The target, a response regulator receiver domain-containing protein from Alphaproteobacteria: MPVTRKISIVDDDDSMRTSLMDLVRALGYDARGFASAEDFLAHGDAESFACMITDIQMPGMSGIDLKEHLTAQQCSLPVIMITARLEPGLEEKAFASGAMCFLKKPIESEILVGCLERALKS

The starting design, a 63-residue minibinder: MLSVVEILRQFGALAAREASPEEIIAFLRQMAREVRGHRNLERVLRWLRHFYREVMRARRARR

The site spans a target helix running from S15 to L27, the K105–I107 loop, and a helical stretch from S109 to E117. The binder's third helix lays R43, R46, W47 and H50 along the first of these, while its F51, E54 and V55 meet the loop. From the binder's first helix, V4 touches target A26 and L8 touches target S109. All structures and binding outcomes here are computed predictions, not measurements.

The starting design serves as the first running best. Placing L8P, R9S and W47H in it shifts predicted binding very unfavorably. Binder W47 sits against target M16, S19, L20, L23 and I107 and hydrogen bonds to S109. Histidine would cover less of this largely nonpolar patch, and proline may distort the first helix. The variant has no reliable pose, however, and no single mutation can be blamed.

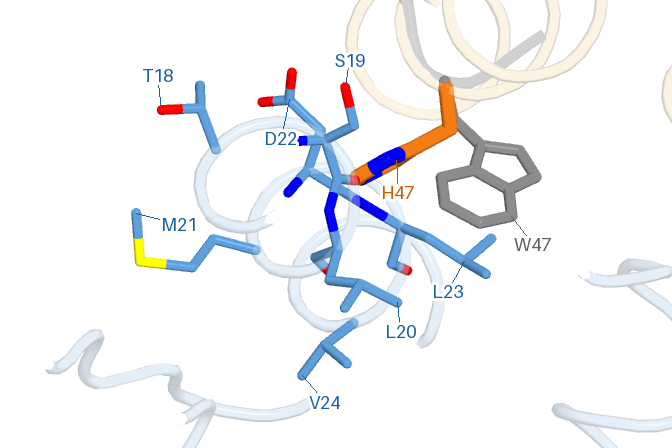
W47H overlaid on the starting pose near target S19, L20 and L23, with the old side chain gray, the new one orange and target residues blue. These views use one predicted model apiece and draw its polar contacts as dashes; the description keeps to bonds found in a majority of the models.

In the V5R, R63Q variant, the modelled bond with the target is much stronger, and it becomes the running best. Binder V5 has no stable partner, whereas R5 reaches from the first helix to form a salt bridge with target E117. Terminal position 63 makes no lasting contact either way. The bridge is a tempting explanation, but this step does not separate the two mutations.

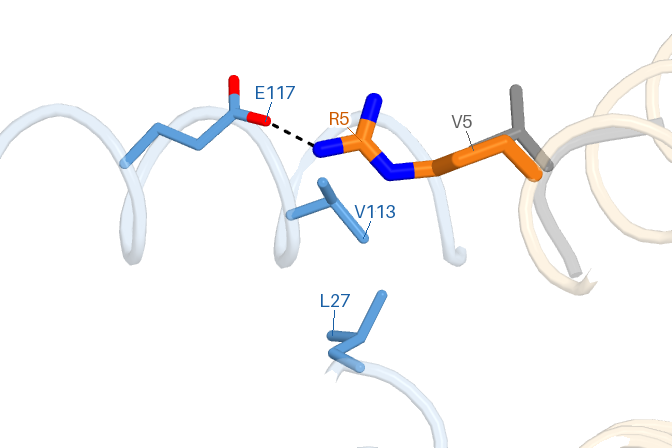
V5R beside target L27, V113 and E117.

I'd call R46K a predicted loser for binding the target. Lysine still rests against target D22 but loses arginine's salt bridge. Positive charge alone seems insufficient, perhaps because the pairing needs arginine's reach and broad, hydrogen-bonding tip.

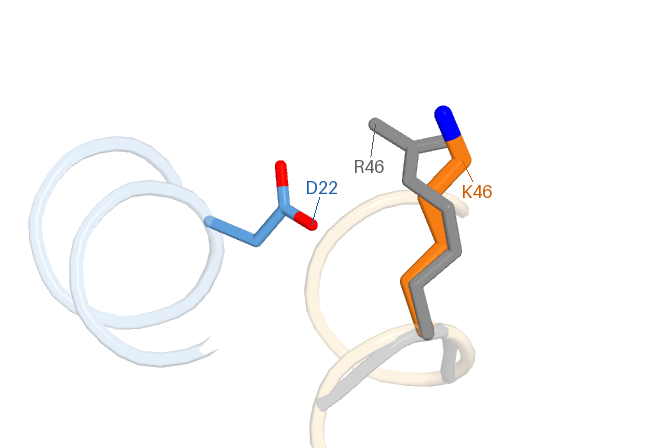
R46K beside target D22.

Together, V4I, I7Y and V55M seem to help predicted binding, and all three join the running best. Binder I4 keeps the contact with target A26, Y7 has no settled partner, and M55 only grazes target P106, where valine sat closer. Elsewhere, binder H50 gains a hydrogen bond to target S19. These modest changes do not clearly explain the gain.

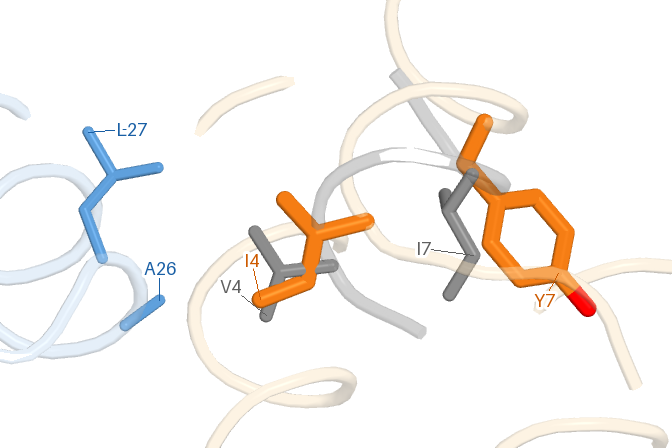
V4I and I7Y with target A26 and L27.

For L8V, the computed verdict is a severely impaired binder. Valine retains leucine's contact with target S109 and adds E110, so the contacts do not account for the drop. Its shorter, beta-branched side chain may fit less snugly or support the helix less well.

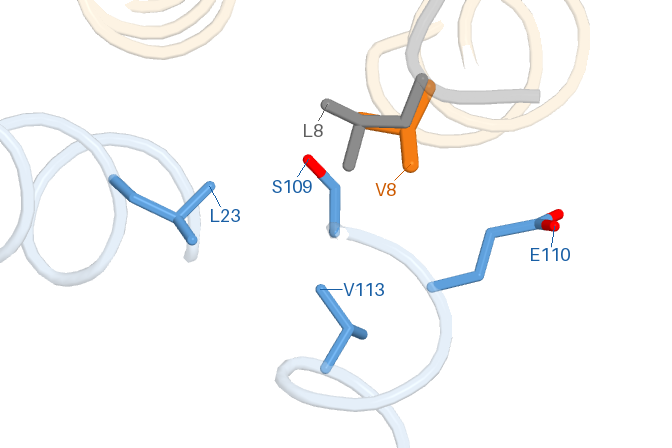
L8V among target L23, S109, E110 and V113.

R46E, placed in the running best, shifts expected binding sharply for the worse. No dependable pose emerges, but glutamate cannot keep the salt bridge to target D22 and would probably repel that aspartate.

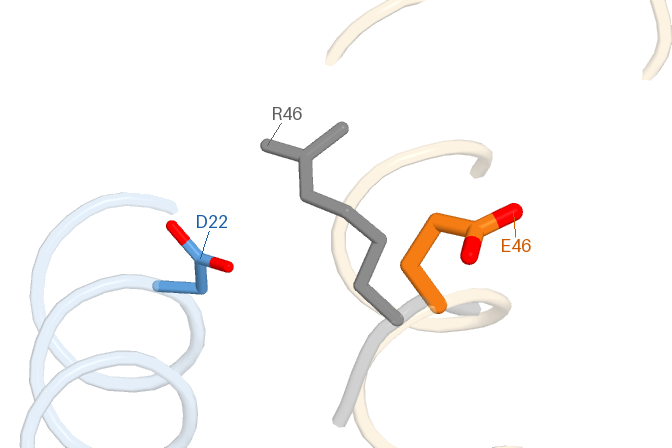
R46E with target D22.

With R46V, R53D and E54Q, the predicted bond is much weaker than in the running best. Binder V46 merely brushes target D22, D53 gives up a faint contact with target S15, and Q54 stays against target P106. Binder H50 also loses its hydrogen bond to target S19. The missing salt bridge at position 46 is a likely contributor, given the single mutations there.

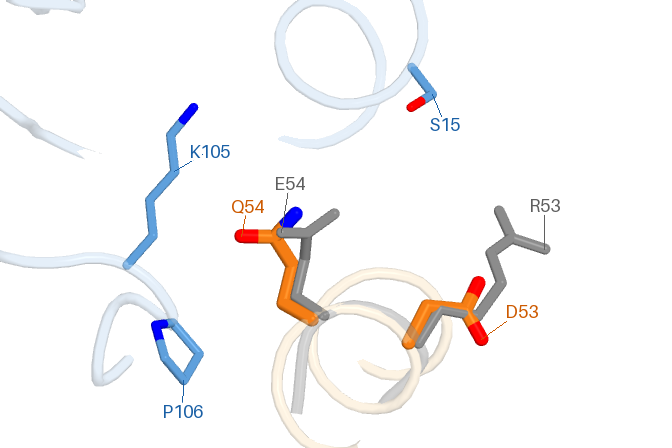
E54Q and R53D with target S15, K105 and P106.

I'd call the combination of R9E, R46K and L48F a heavy loser in the predictions. Lysine again fails to bridge to target D22, while binder position 48 skims target S109 as before. Binder E9 now lies near target E110 and binder E54 near target D13, and binder F51 loses a contact with target E108. Repulsion between the paired acids may compound the lost bridge.

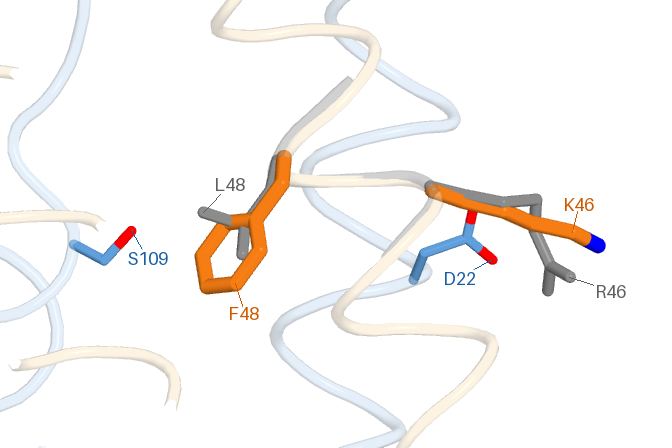
R46K and L48F with target D22 and S109.

R46I with A58R seems to hurt modelled binding badly. Where alanine hardly reaches target P106, binder R58 lies against A84, K105 and P106 and hydrogen bonds to the backbone of the first two. Yet the bridge to target D22 disappears, as does the hydrogen bond from binder H50 to target S19. New contacts at the edge apparently cannot make up for those losses.

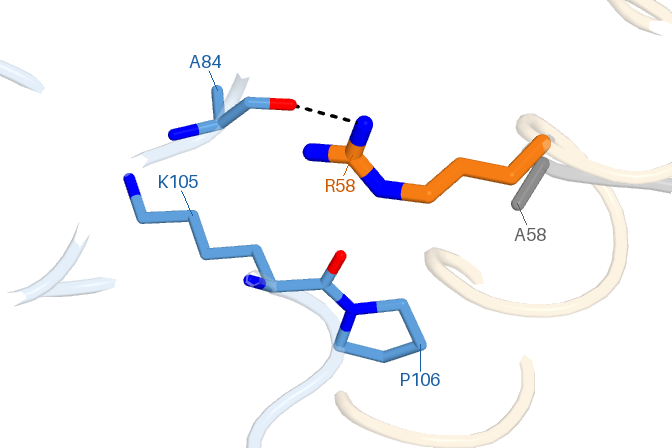
A58R with target A84, K105 and P106.

The next step combines R5E, R9A and H50Y, and the predicted verdict is an impaired binder. Binder position 5 lets go of target V113 and E117, while position 9 still grazes target E110. Tyrosine covers target S15, M16 and S19 without histidine's hydrogen bonds. Binder W47 also parts from target M16 and I107, and binder E54 from target P106, suggesting a wider disturbance.

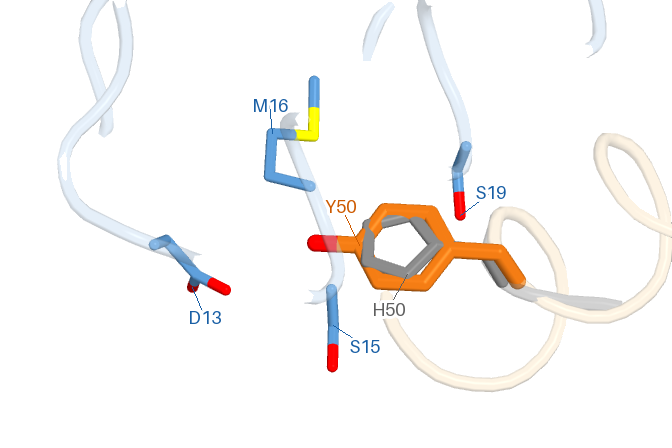
H50Y among target D13, S15, M16 and S19.

Putting R43F into the running best brings a large unfavorable shift in computed binding. Both side chains lie against target D22, R25 and A26, so the partners alone offer no explanation. Arginine's charge and flexibility plausibly suit this partly polar surface better than a rigid, nonpolar ring.

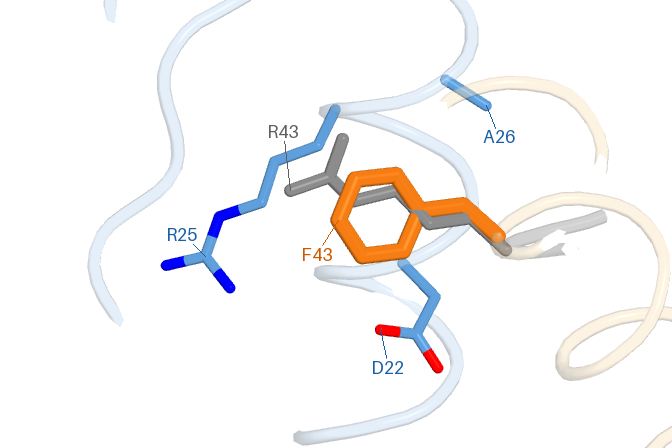
R43F beside target D22, R25 and A26.

In the R5A variant, the predicted bond is about as strong as in the running best, which keeps R5. Alanine gives up both the contact with target V113 and the salt bridge to E117 at no evident cost. The bridge therefore looks dispensable, and the earlier gain from V5R with R63Q may owe more to removing valine or changing the terminus.

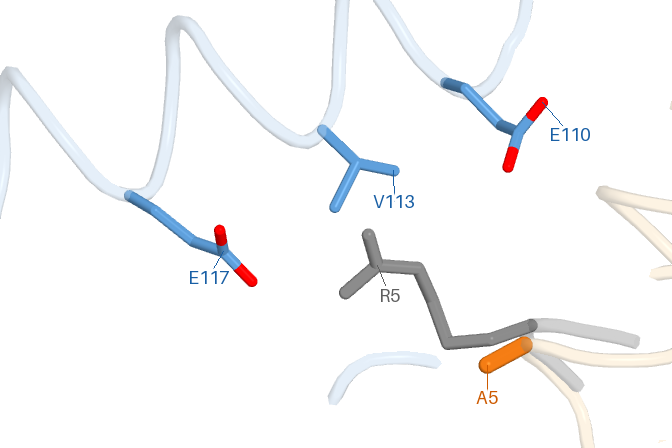
R5A with target E110, V113 and E117.

I'd call H50R with A58E a major loser for expected binding. Binder R50 holds on to target S15 and M16 but leaves S19, and binder R46 sits less closely against target D22. Binder E58 gains a salt bridge to target K104 and settles on P106. Again, additions at position 58 seem unable to offset disruption along the target helix.

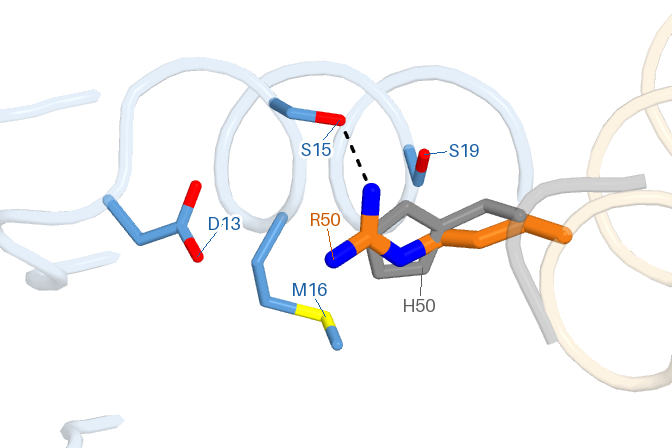
H50R among target D13, S15, M16 and S19.

H50N alone seems to hurt predicted binding. Asparagine keeps a hydrogen bond to target S19 but abandons S15 and M16. Binder E54 also ends up near the like charge of target D13, and binder F51 slips off target E108. Histidine may suit this spot because its compact ring both spans the patch and hydrogen bonds to it, which none of the three replacements manages.

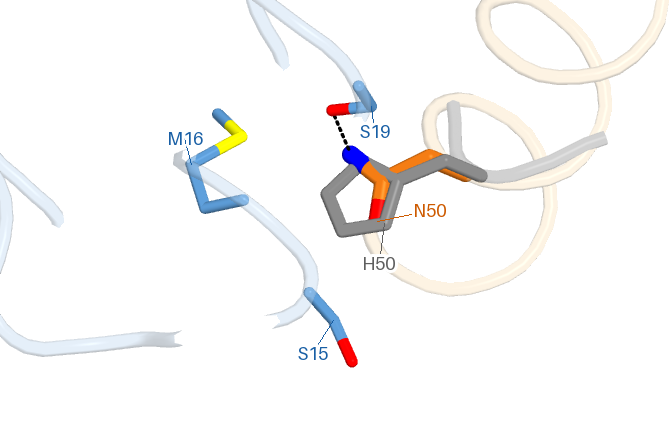
H50N beside target S15, M16 and S19.

For R43Y, M55N and A58W together, the modelled verdict is a greatly impaired binder. The running best meets target D22, R25 and A26 through R43 and brushes target P106 through M55 and A58. The variant's placement is too uncertain to read new contacts, though the result echoes the other aromatic substitution at position 43.

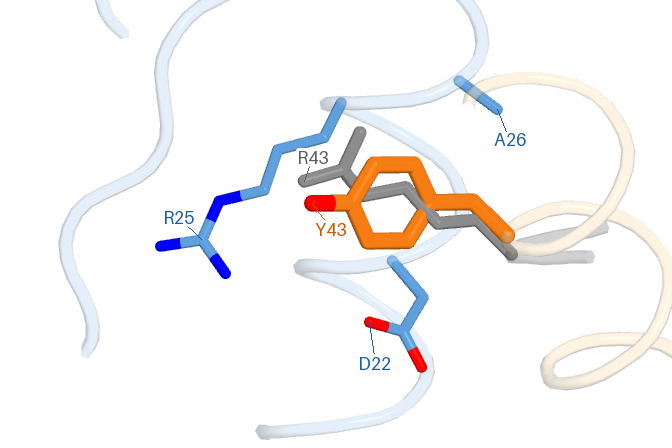
R43Y with target D22, R25 and A26.

Adding L8T and N40Q to the running best shifts predicted binding steeply downward. Binder L8 rests on target S109 and binder N40 on target A26, and their replacements cannot be placed reliably. Threonine is short and beta-branched like valine, so it may share the problem of L8V, although N40Q could contribute too.

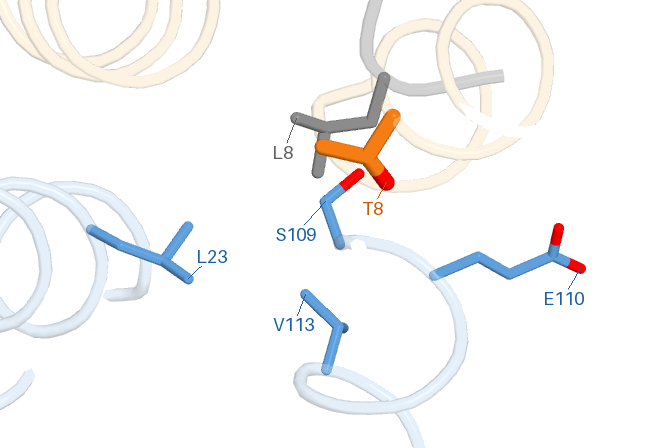
L8T among target L23, S109, E110 and V113.

In the F51Q variant, the computed bond with the target is stronger, making it the running best. Phenylalanine lies across target P106, I107 and E108, whereas glutamine hydrogen bonds to the backbone of I107. Loops often leave backbone groups available for pairing, which may be why an amide suits this spot. The gain comes even though binder H50 loses its hydrogen bond to target S19, so that bond appears nonessential.

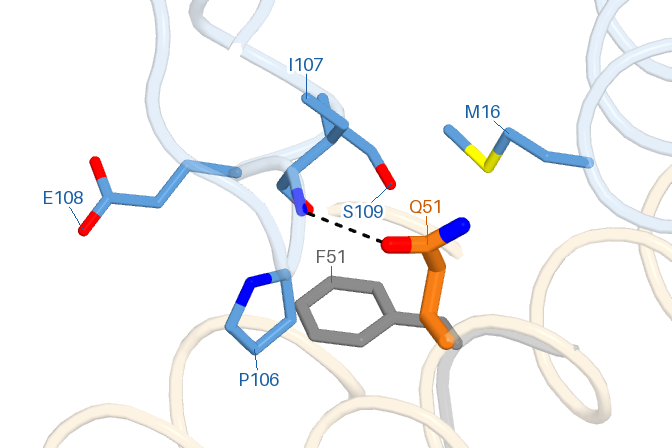
F51Q with target M16 and the stretch from P106 to S109.

I'd call R46A with L48I a loser for predicted binding. Alanine scarcely reaches target D22 and cannot form the salt bridge, while isoleucine drops leucine's glancing contact with target S109. The result fits every other replacement of binder R46, though the share due to L48I is unknown.

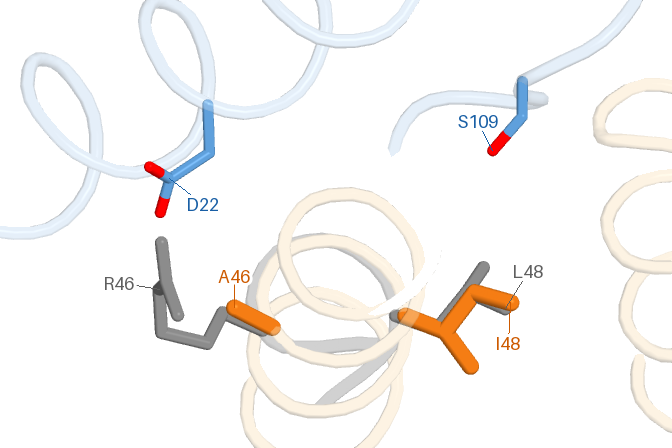
R46A and L48I with target D22 and S109.

W47V with E54D seems to hurt binding as modelled. Tryptophan spans target M16, S19, L20, L23, I107 and L112 and hydrogen bonds to S109, while valine reaches only D22 and L23. Binder D54 stays on target P106 and binder Q51 gains a hydrogen bond to target S109, but binder R46 loosens against target D22. Losing the large ring is the likeliest cause, although it is never tested alone.

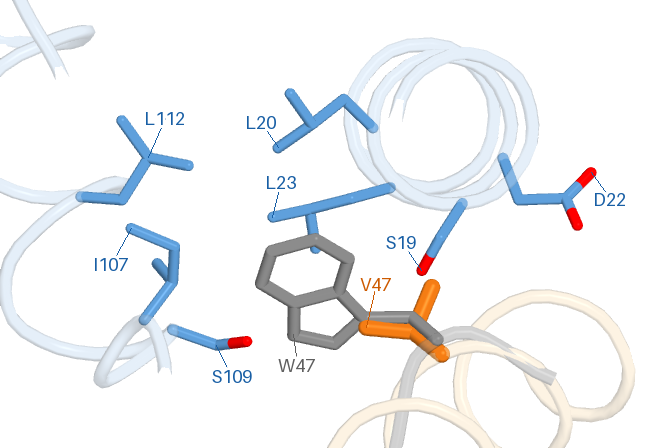
W47V among target S19, L20, D22, L23, I107, S109 and L112.

The best design overall carries V4I, V5R, I7Y, F51Q, V55M and R63Q, and is predicted to bind far better than the start: MLSIREYLRQFGALAAREASPEEIIAFLRQMAREVRGHRNLERVLRWLRHQYREMMRARRARQ

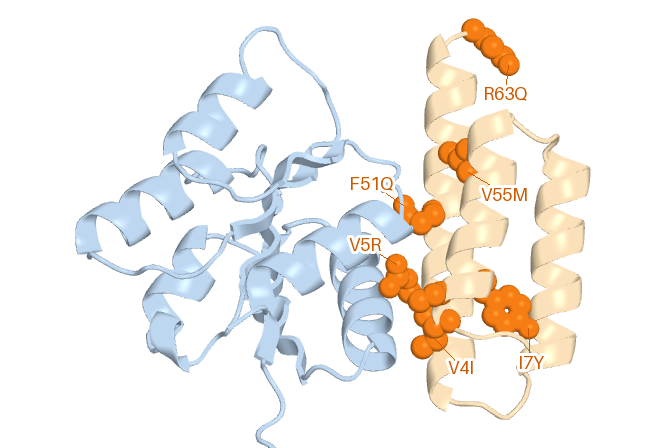
The whole final complex, with the target pale blue, the binder pale orange and side chains that differ from the start as orange spheres.

Against this target, the predictions favor a binder whose third helix carries most of the interface. They prefer arginine at 43 over target D22, R25 and A26, arginine at 46 bridging to target D22, and histidine at 50 across target S15, M16 and S19. Glutamine at 51 suits the backbone of target I107, and combined mutations point to tryptophan at 47 for the nonpolar patch. On the first helix, leucine is favored at 8, while position 5 accepts arginine or alanine.

The predictions disfavor replacing binder R46, even with lysine, and placing aromatic rings at 43 or short, beta-branched residues at 8. With less certainty, they also argue against shrinking W47 or setting acids beside the target's acids. Extra contacts from binder position 58 do not rescue variants that give up R46 or H50.